# Designing a minibinder for a Leviviricetes coat protein

Target, a Leviviricetes coat protein: MAFGATITITVNAVAQVLNRINQDAYGSEWLLRTTTEEYRCKIRHSSESNPKDVDPRLRGMDRHNVELTHTVFATATTPQIVRQAYSIYRVSPGDDMTAAKNFVDGFTSFIDGSSVQTDVLAWLS

Starting minibinder, 91 residues: SILALAEAVEDWMEREGERSAADAARKLRERAEREGGLEALAKVNKFMQSLLKTLALNQPELAAEMRREFQPALDESNREVERMRRRARHQ

Here is the predicted structure of the unmutated complex.
Amino acid sequence: MAFGATITITVNAVAQVLNRINQDAYGSEWLLRTTTEEYRCKIRHSSESNPKDVDPRLRGMDRHNVELTHTVFATATTPQIVRQAYSIYRVSPGDDMTAAKNFVDGFTSFIDGSSVQTDVLAWLS
Amino acid sequence: SILALAEAVEDWMEREGERSAADAARKLRERAEREGGLEALAKVNKFMQSLLKTLALNQPELAAEMRREFQPALDESNREVERMRRRARHQ
């Protein structure tokens, strides 16, 4: 299954429906823009190659980036506000897809925790 | 009910090929089924109303179809949330 013409991201129970505006062999970009704000989501894939400068265990890894950016435009009385969240998954080429998915599921389940989000934003660790 | 409407909207989005929207709706509906209560139902309603508004910006033909299929039920969902909020204020 592949990502479609739209993605929906729920923010404070509001459905933000973003339309795909760009696509190539290695990624897609979706956008929702109104007069007051925009949401932009990017998904990119690449193969990292750095044979001399990189820990041998990390050479040639497949990289998957999912990034969401929210911009609230400035007004005469308020400054522009920007928020961004993203994840990067690195996987050895040829890894077991189930094991990689289980690992990613574990990570995303942890960061989805409401207390985790609150604590991170409050500068706790 | 609000949850029955949400399931119908979810199923409709699936049939229209809007898988991401259907998944978002399902997640919120299932959370409301687990948690219950006014706030959870109000969030489900808010999602459905905003889905229509956002689709109208980006996919007006699909939004028109959604209005034809669901607008009366969406209006009733808004009224139901308002009735529940009114009752909560008097307790």

The site consists mainly of target strands, spanning Thr6 to Thr10 and Val14 to Asn19, with Leu32 nearby and Asn12 and Ala13 in a loop. The binder meets it with helix 3, the start of helix 2 and the preceding loop.

All structures and binding effects here are computed, and none has been measured. Each round mutates the parent sequence, meaning the best design so far.

## 1. Ser20Gly

Would Ser20Gly be expected to raise or lower binding?

Prediction: Lower it, most likely. In helix 2, Ser20 packs against target Ile7 and hydrogen-bonds to the Thr8 backbone. Glycine only grazes Thr8, and binder Glu18 stops packing against Thr6. A new backbone hydrogen bond from binder Ala21 to Thr8 apparently cannot compensate.

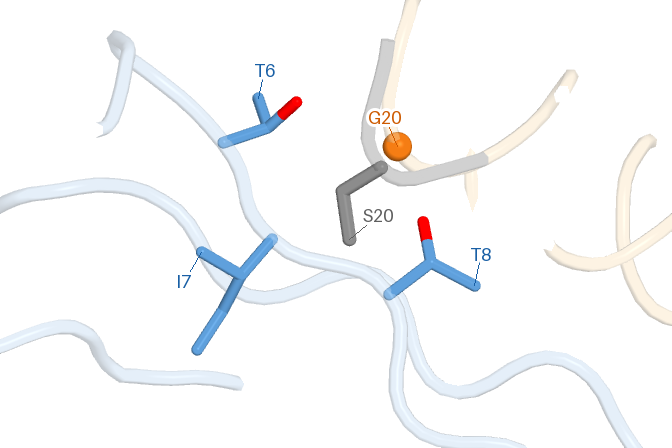
Ser20Gly beside target Thr6, Ile7 and Thr8, with the old side chain gray, the new orange and target residues blue. The close-ups each come from a single predicted structure, whose polar contacts are dashed; only those that persist from model to model count as bonds in the text.

## 2. Ala24Arg

How is binding affected by Ala24Arg?

Prediction: Negatively. Ala24, in helix 2, lies just within reach of target Thr8 and Thr10. Arginine adds packing against Thr8, but its long, charged side chain may be awkward to accommodate here.

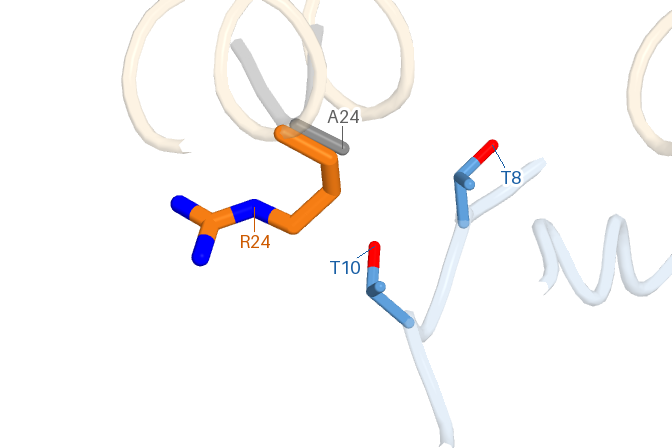
Ala24Arg beside target Thr8 and Thr10.

## 3. Lys43Phe

Should we expect Lys43Phe to boost binding?

Prediction: No, expect a steep decline. Lys43, in helix 3, rests against target Ala13. With phenylalanine, no reliable bound arrangement emerges. Perhaps a rigid ring cannot follow the target loop as flexible lysine does.

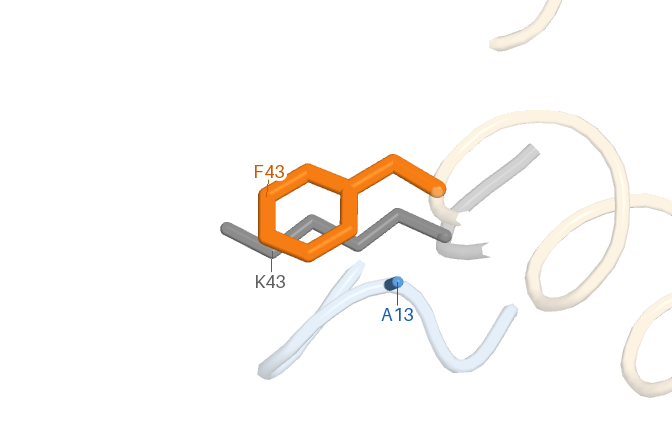
Lys43Phe beside target Ala13.

## 4. Leu51Gln

Is Leu51Gln likely to strengthen or weaken binding?

Prediction: Weaken it greatly. Leu51, in helix 3, covers target Ala15, and the glutamine variant has no dependable docking position. A polar amide is probably a poor substitute against that methyl group.

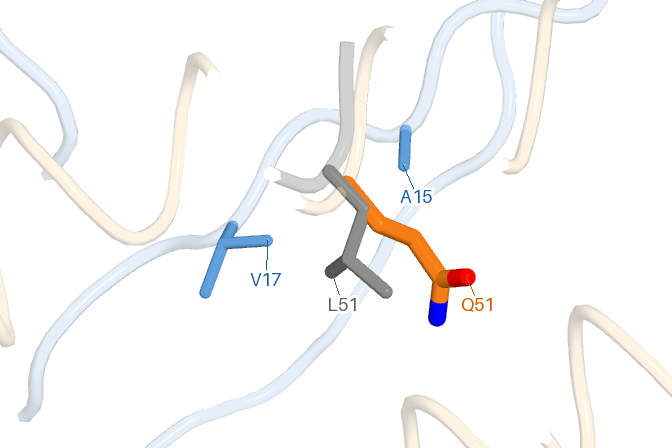
Leu51Gln beside target Ala15 and Val17.

## 5. Arg85Glu

What does Arg85Glu do to binding?

Prediction: Very little. Neither side chain makes lasting contact with the target from helix 4, which probably explains why reversing the charge hardly matters. The starting design remains the parent sequence.

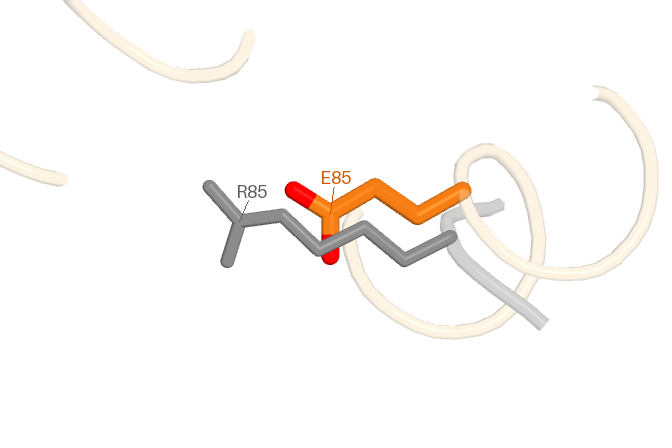
Arg85Glu, with no target residue close enough to draw.

## 6. Leu52Val

Should we expect a gain from Leu52Val?

Prediction: Yes, a gain is likely. Neither residue steadily touches the target, so the effect seems indirect, perhaps through a shift of helix 3. Binder Leu55 now packs against target Val17, and binder Arg19 hydrogen-bonds to the Ala2 backbone, although binder Asn58 loses its bond to the Val17 backbone. Leu52Val joins the parent sequence.

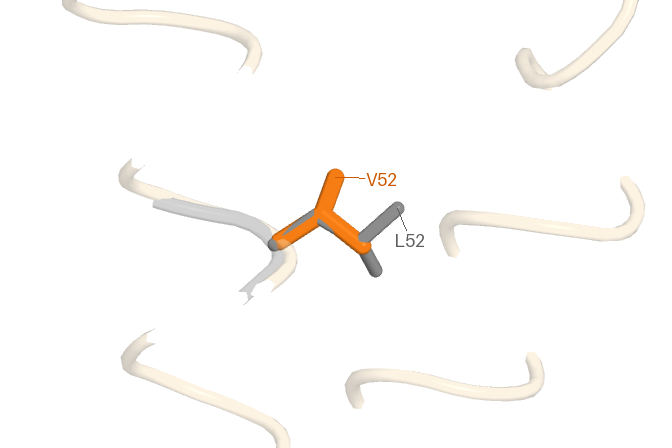
Leu52Val, with no target residue near enough to show.

## 7. Leu28Phe

Relative to the new parent sequence, would Leu28Phe raise or lower binding?

Prediction: Lower it sharply. Leu28, in helix 2, has no stable target contact, whereas phenylalanine reaches target Thr10 and Ala13. Binder Ser20 and Leu57 also gain packing, but Arg19 loses target Met1 and Phe47 loses target Thr8. The ring may unsettle the existing fit.

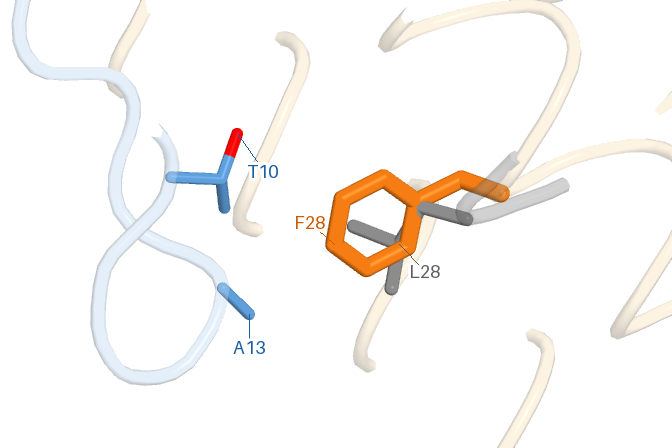
Leu28Phe beside target Thr10 and Ala13.

## 8. Lys43Pro/Ser50His/Leu57Ala

How does binding respond to Lys43Pro/Ser50His/Leu57Ala?

Prediction: Very negatively, with no convincing complex. In the parent's helix 3, Lys43 touches target Ala13, Ser50 packs against Val14 and hydrogen-bonds to the Ala15 backbone, and Leu57 skims Leu32 and Thr34. Proline could distort the helix and histidine could crowd the strand, but no mutation can be singled out.

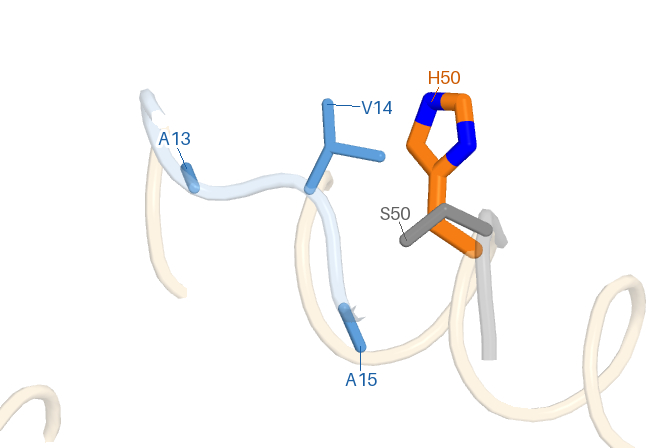
Ser50His beside target Ala13, Val14 and Ala15.

## 9. Glu18Phe

Should we expect Glu18Phe to improve binding?

Prediction: No, expect a large drop. From its loop, Glu18 packs against target Thr6 and hydrogen-bonds to it. Phenylalanine's ring cannot make that bond, which may be why the binder finds no secure placement.

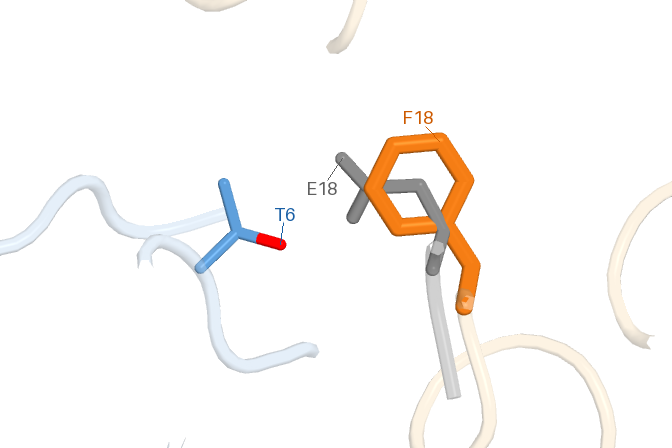
Glu18Phe beside target Thr6.

## 10. Glu18Asn

Would Glu18Asn be expected to help or hurt binding?

Prediction: Hurt it considerably. Shorter, neutral asparagine hydrogen-bonds to target Thr8 instead of Thr6. Binder Ser20 shifts its packing from Ile7 to Thr8, Phe47 leaves Thr8, and Arg19 loses its bond to Ala2, though Asn58 regains its bond to Val17. Polarity alone seems insufficient; glutamate's reach or charge may matter.

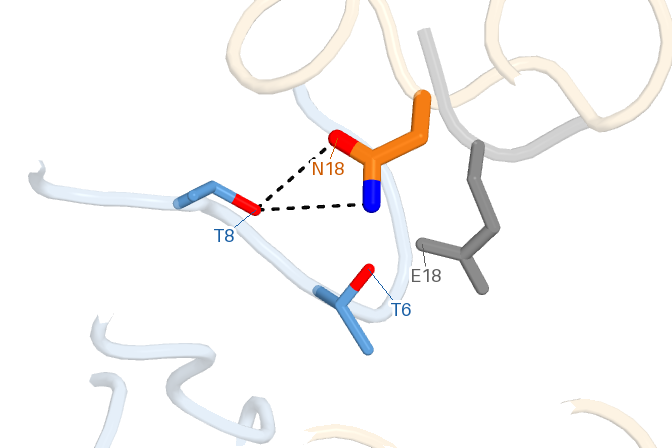
Glu18Asn beside target Thr6 and Thr8.

## 11. Lys46Trp

How is binding affected by Lys46Trp?

Prediction: Negatively. From helix 3, Lys46 lies along target Ala13 and Val14 and hydrogen-bonds to the Asn12 backbone. Tryptophan keeps only the Ala13 contact, suggesting that a slender chain with a polar tip suits this loop better.

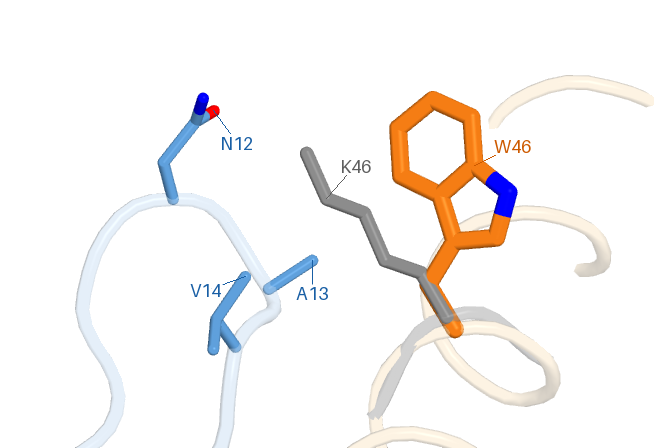
Lys46Trp beside target Asn12, Ala13 and Val14.

## 12. Asn58Gln

Should we expect Asn58Gln to boost binding?

Prediction: Yes, a boost is likely. Asn58, ending helix 3, packs only against target Asn19. Glutamine, one methylene longer, hydrogen-bonds to the Val17 and Leu31 backbones, packs against Val17, Asn19 and Leu32, and bonds to Asn19 through its own backbone. Binder Gln59 also engages target Thr6 and Asn19. These gains seem to outweigh the loss of binder Arg19's packing on Met1 and Leu55's on Val17. Asn58Gln is carried forward.

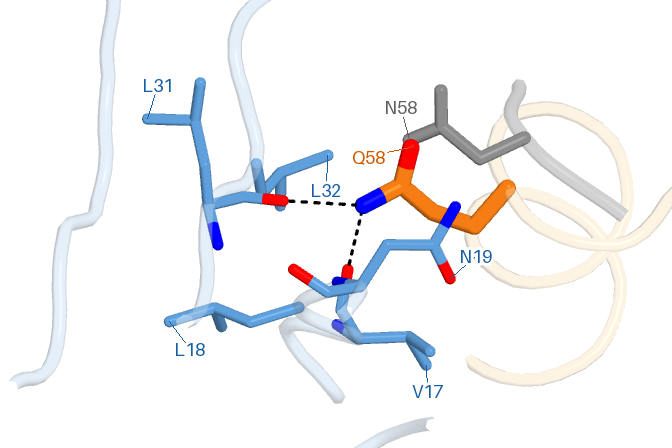
Asn58Gln beside target Val17, Leu18, Asn19, Leu31 and Leu32.

## 13. Ala24Leu

Would Ala24Leu raise or lower binding relative to this parent sequence?

Prediction: Lower it greatly. Where alanine just brushes target Thr8 and Thr10, leucine leaves the complex without a trustworthy model. Since both charged and hydrophobic replacements fare poorly, limited space is the likely explanation.

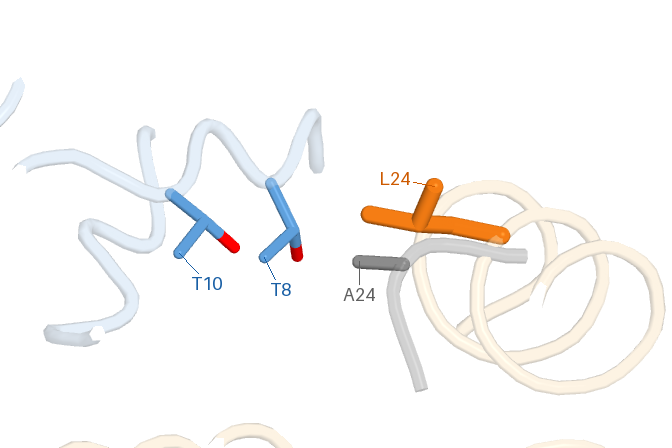
Ala24Leu beside target Thr8 and Thr10.

## 14. Leu51Tyr/Thr54Ser/Asn78Glu

What happens to binding with Leu51Tyr/Thr54Ser/Asn78Glu?

Prediction: It improves. Tyr51 extends leucine's coverage of target Ala15 to Val17, plausibly offering the nonpolar surface that glutamine lacks. Further along helix 3, Ser54 moves threonine's hydrogen bond from the Ala15 backbone to that of Val17, keeping the Val17 packing but giving up Gln16 and Leu32. Position 78, in helix 4, has no steady contact before or after. Binder Arg19 regains Met1, and Ala21 packs against Thr8. The credit cannot be divided, and all three mutations enter the parent sequence.

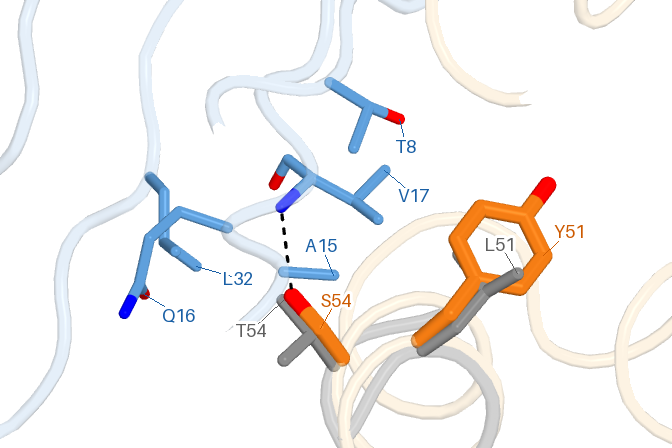
Thr54Ser and Leu51Tyr beside target Thr8, Ala15, Gln16, Val17 and Leu32.

## 15. Glu18Asp/Arg19Leu/Gln58Tyr

Should we expect stronger binding from Glu18Asp/Arg19Leu/Gln58Tyr?

Prediction: No, expect a decline. Asp18 keeps the hydrogen bond to target Thr6 and adds one to Thr8, but Leu19 loses arginine's contact with Met1. Tyr58 still touches target Asn19 and bonds to the Arg33 backbone, yet drops glutamine's hydrogen bonds and its packing on Val17 and Leu32. Binder Lys27 loses a salt bridge with target Asp112, and Gln59 leaves Thr6. The losses around position 58 are a plausible cause, though untested alone.

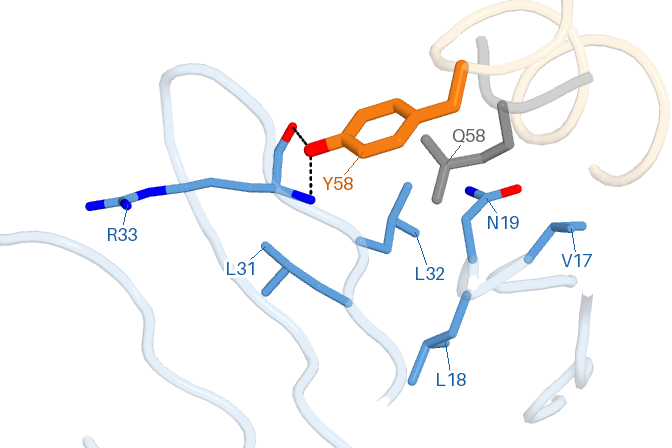
Gln58Tyr beside target Val17, Leu18, Asn19, Leu31, Leu32 and Arg33.

## 16. Ser54Ala

Is Ser54Ala expected to raise or lower binding?

Prediction: Lower it, most likely. Alanine still packs against target Val17 but has no hydroxyl to bond with its backbone. Although binder Phe47 regains contact with Thr8, the comparison suggests that this hydrogen bond is valuable.

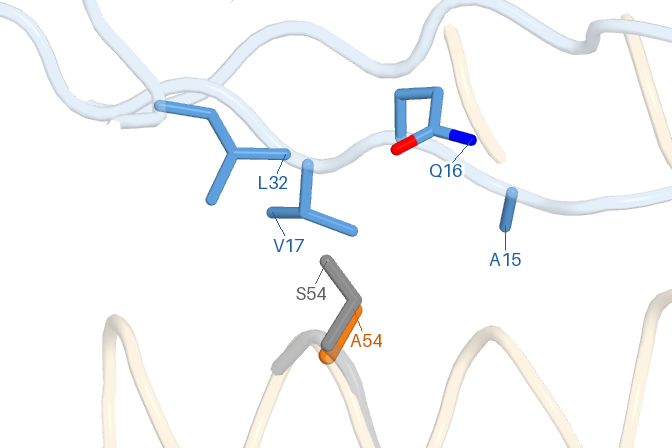
Ser54Ala beside target Ala15, Gln16, Val17 and Leu32.

## What the target wants

The best design comes from round 14 and carries Leu51Tyr/Leu52Val/Thr54Ser/Asn58Gln/Asn78Glu. It has a confidently modelled interface and is predicted to bind far better than the starting design.

Final sequence: SILALAEAVEDWMEREGERSAADAARKLRERAEREGGLEALAKVNKFMQSYVKSLALQQPELAAEMRREFQPALDESEREVERMRRRARHQ

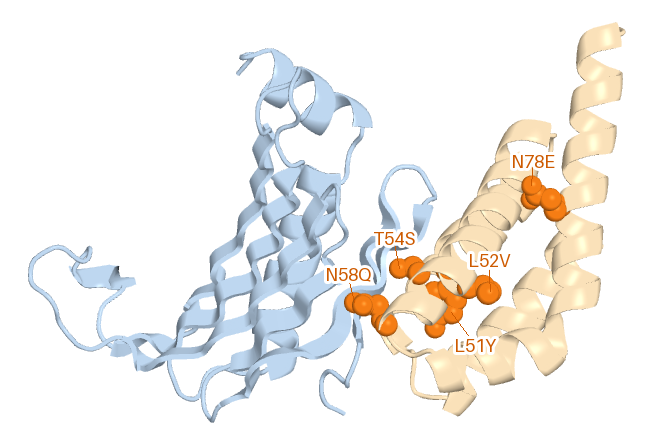
The final complex, with the target pale blue, the binder pale orange and side chains that differ from the start as orange spheres.

The predictions favor a helix whose polar side chains hydrogen-bond to the target's exposed backbone: binder Lys46 to Asn12, Ser50 to Ala15, Ser54 to Val17, and Gln58 to Val17 and Leu31. Between them, they favor nonpolar surface, with binder Phe47 over Thr10 and Ala15, and Tyr51 over Ala15 and Val17. Flexible Lys43 suits the target loop at Ala13, and Val52 appears to help indirectly.

On the neighboring strand, the models prefer binder Glu18 bonding to Thr6, Ser20 bonding to the Thr8 backbone, and a small residue at position 24. Binder Arg19, Ala21, Lys27 and Gln59 add contacts whose individual worth is untested.

The predictions argue against bulk at position 24, aromatic rings at 18, 28, 43 and 46, asparagine at 18, glutamine at 51, and removing the hydroxyl at 20 or 54. An added contact, as with Arg24 or Phe28, does not by itself improve predicted binding.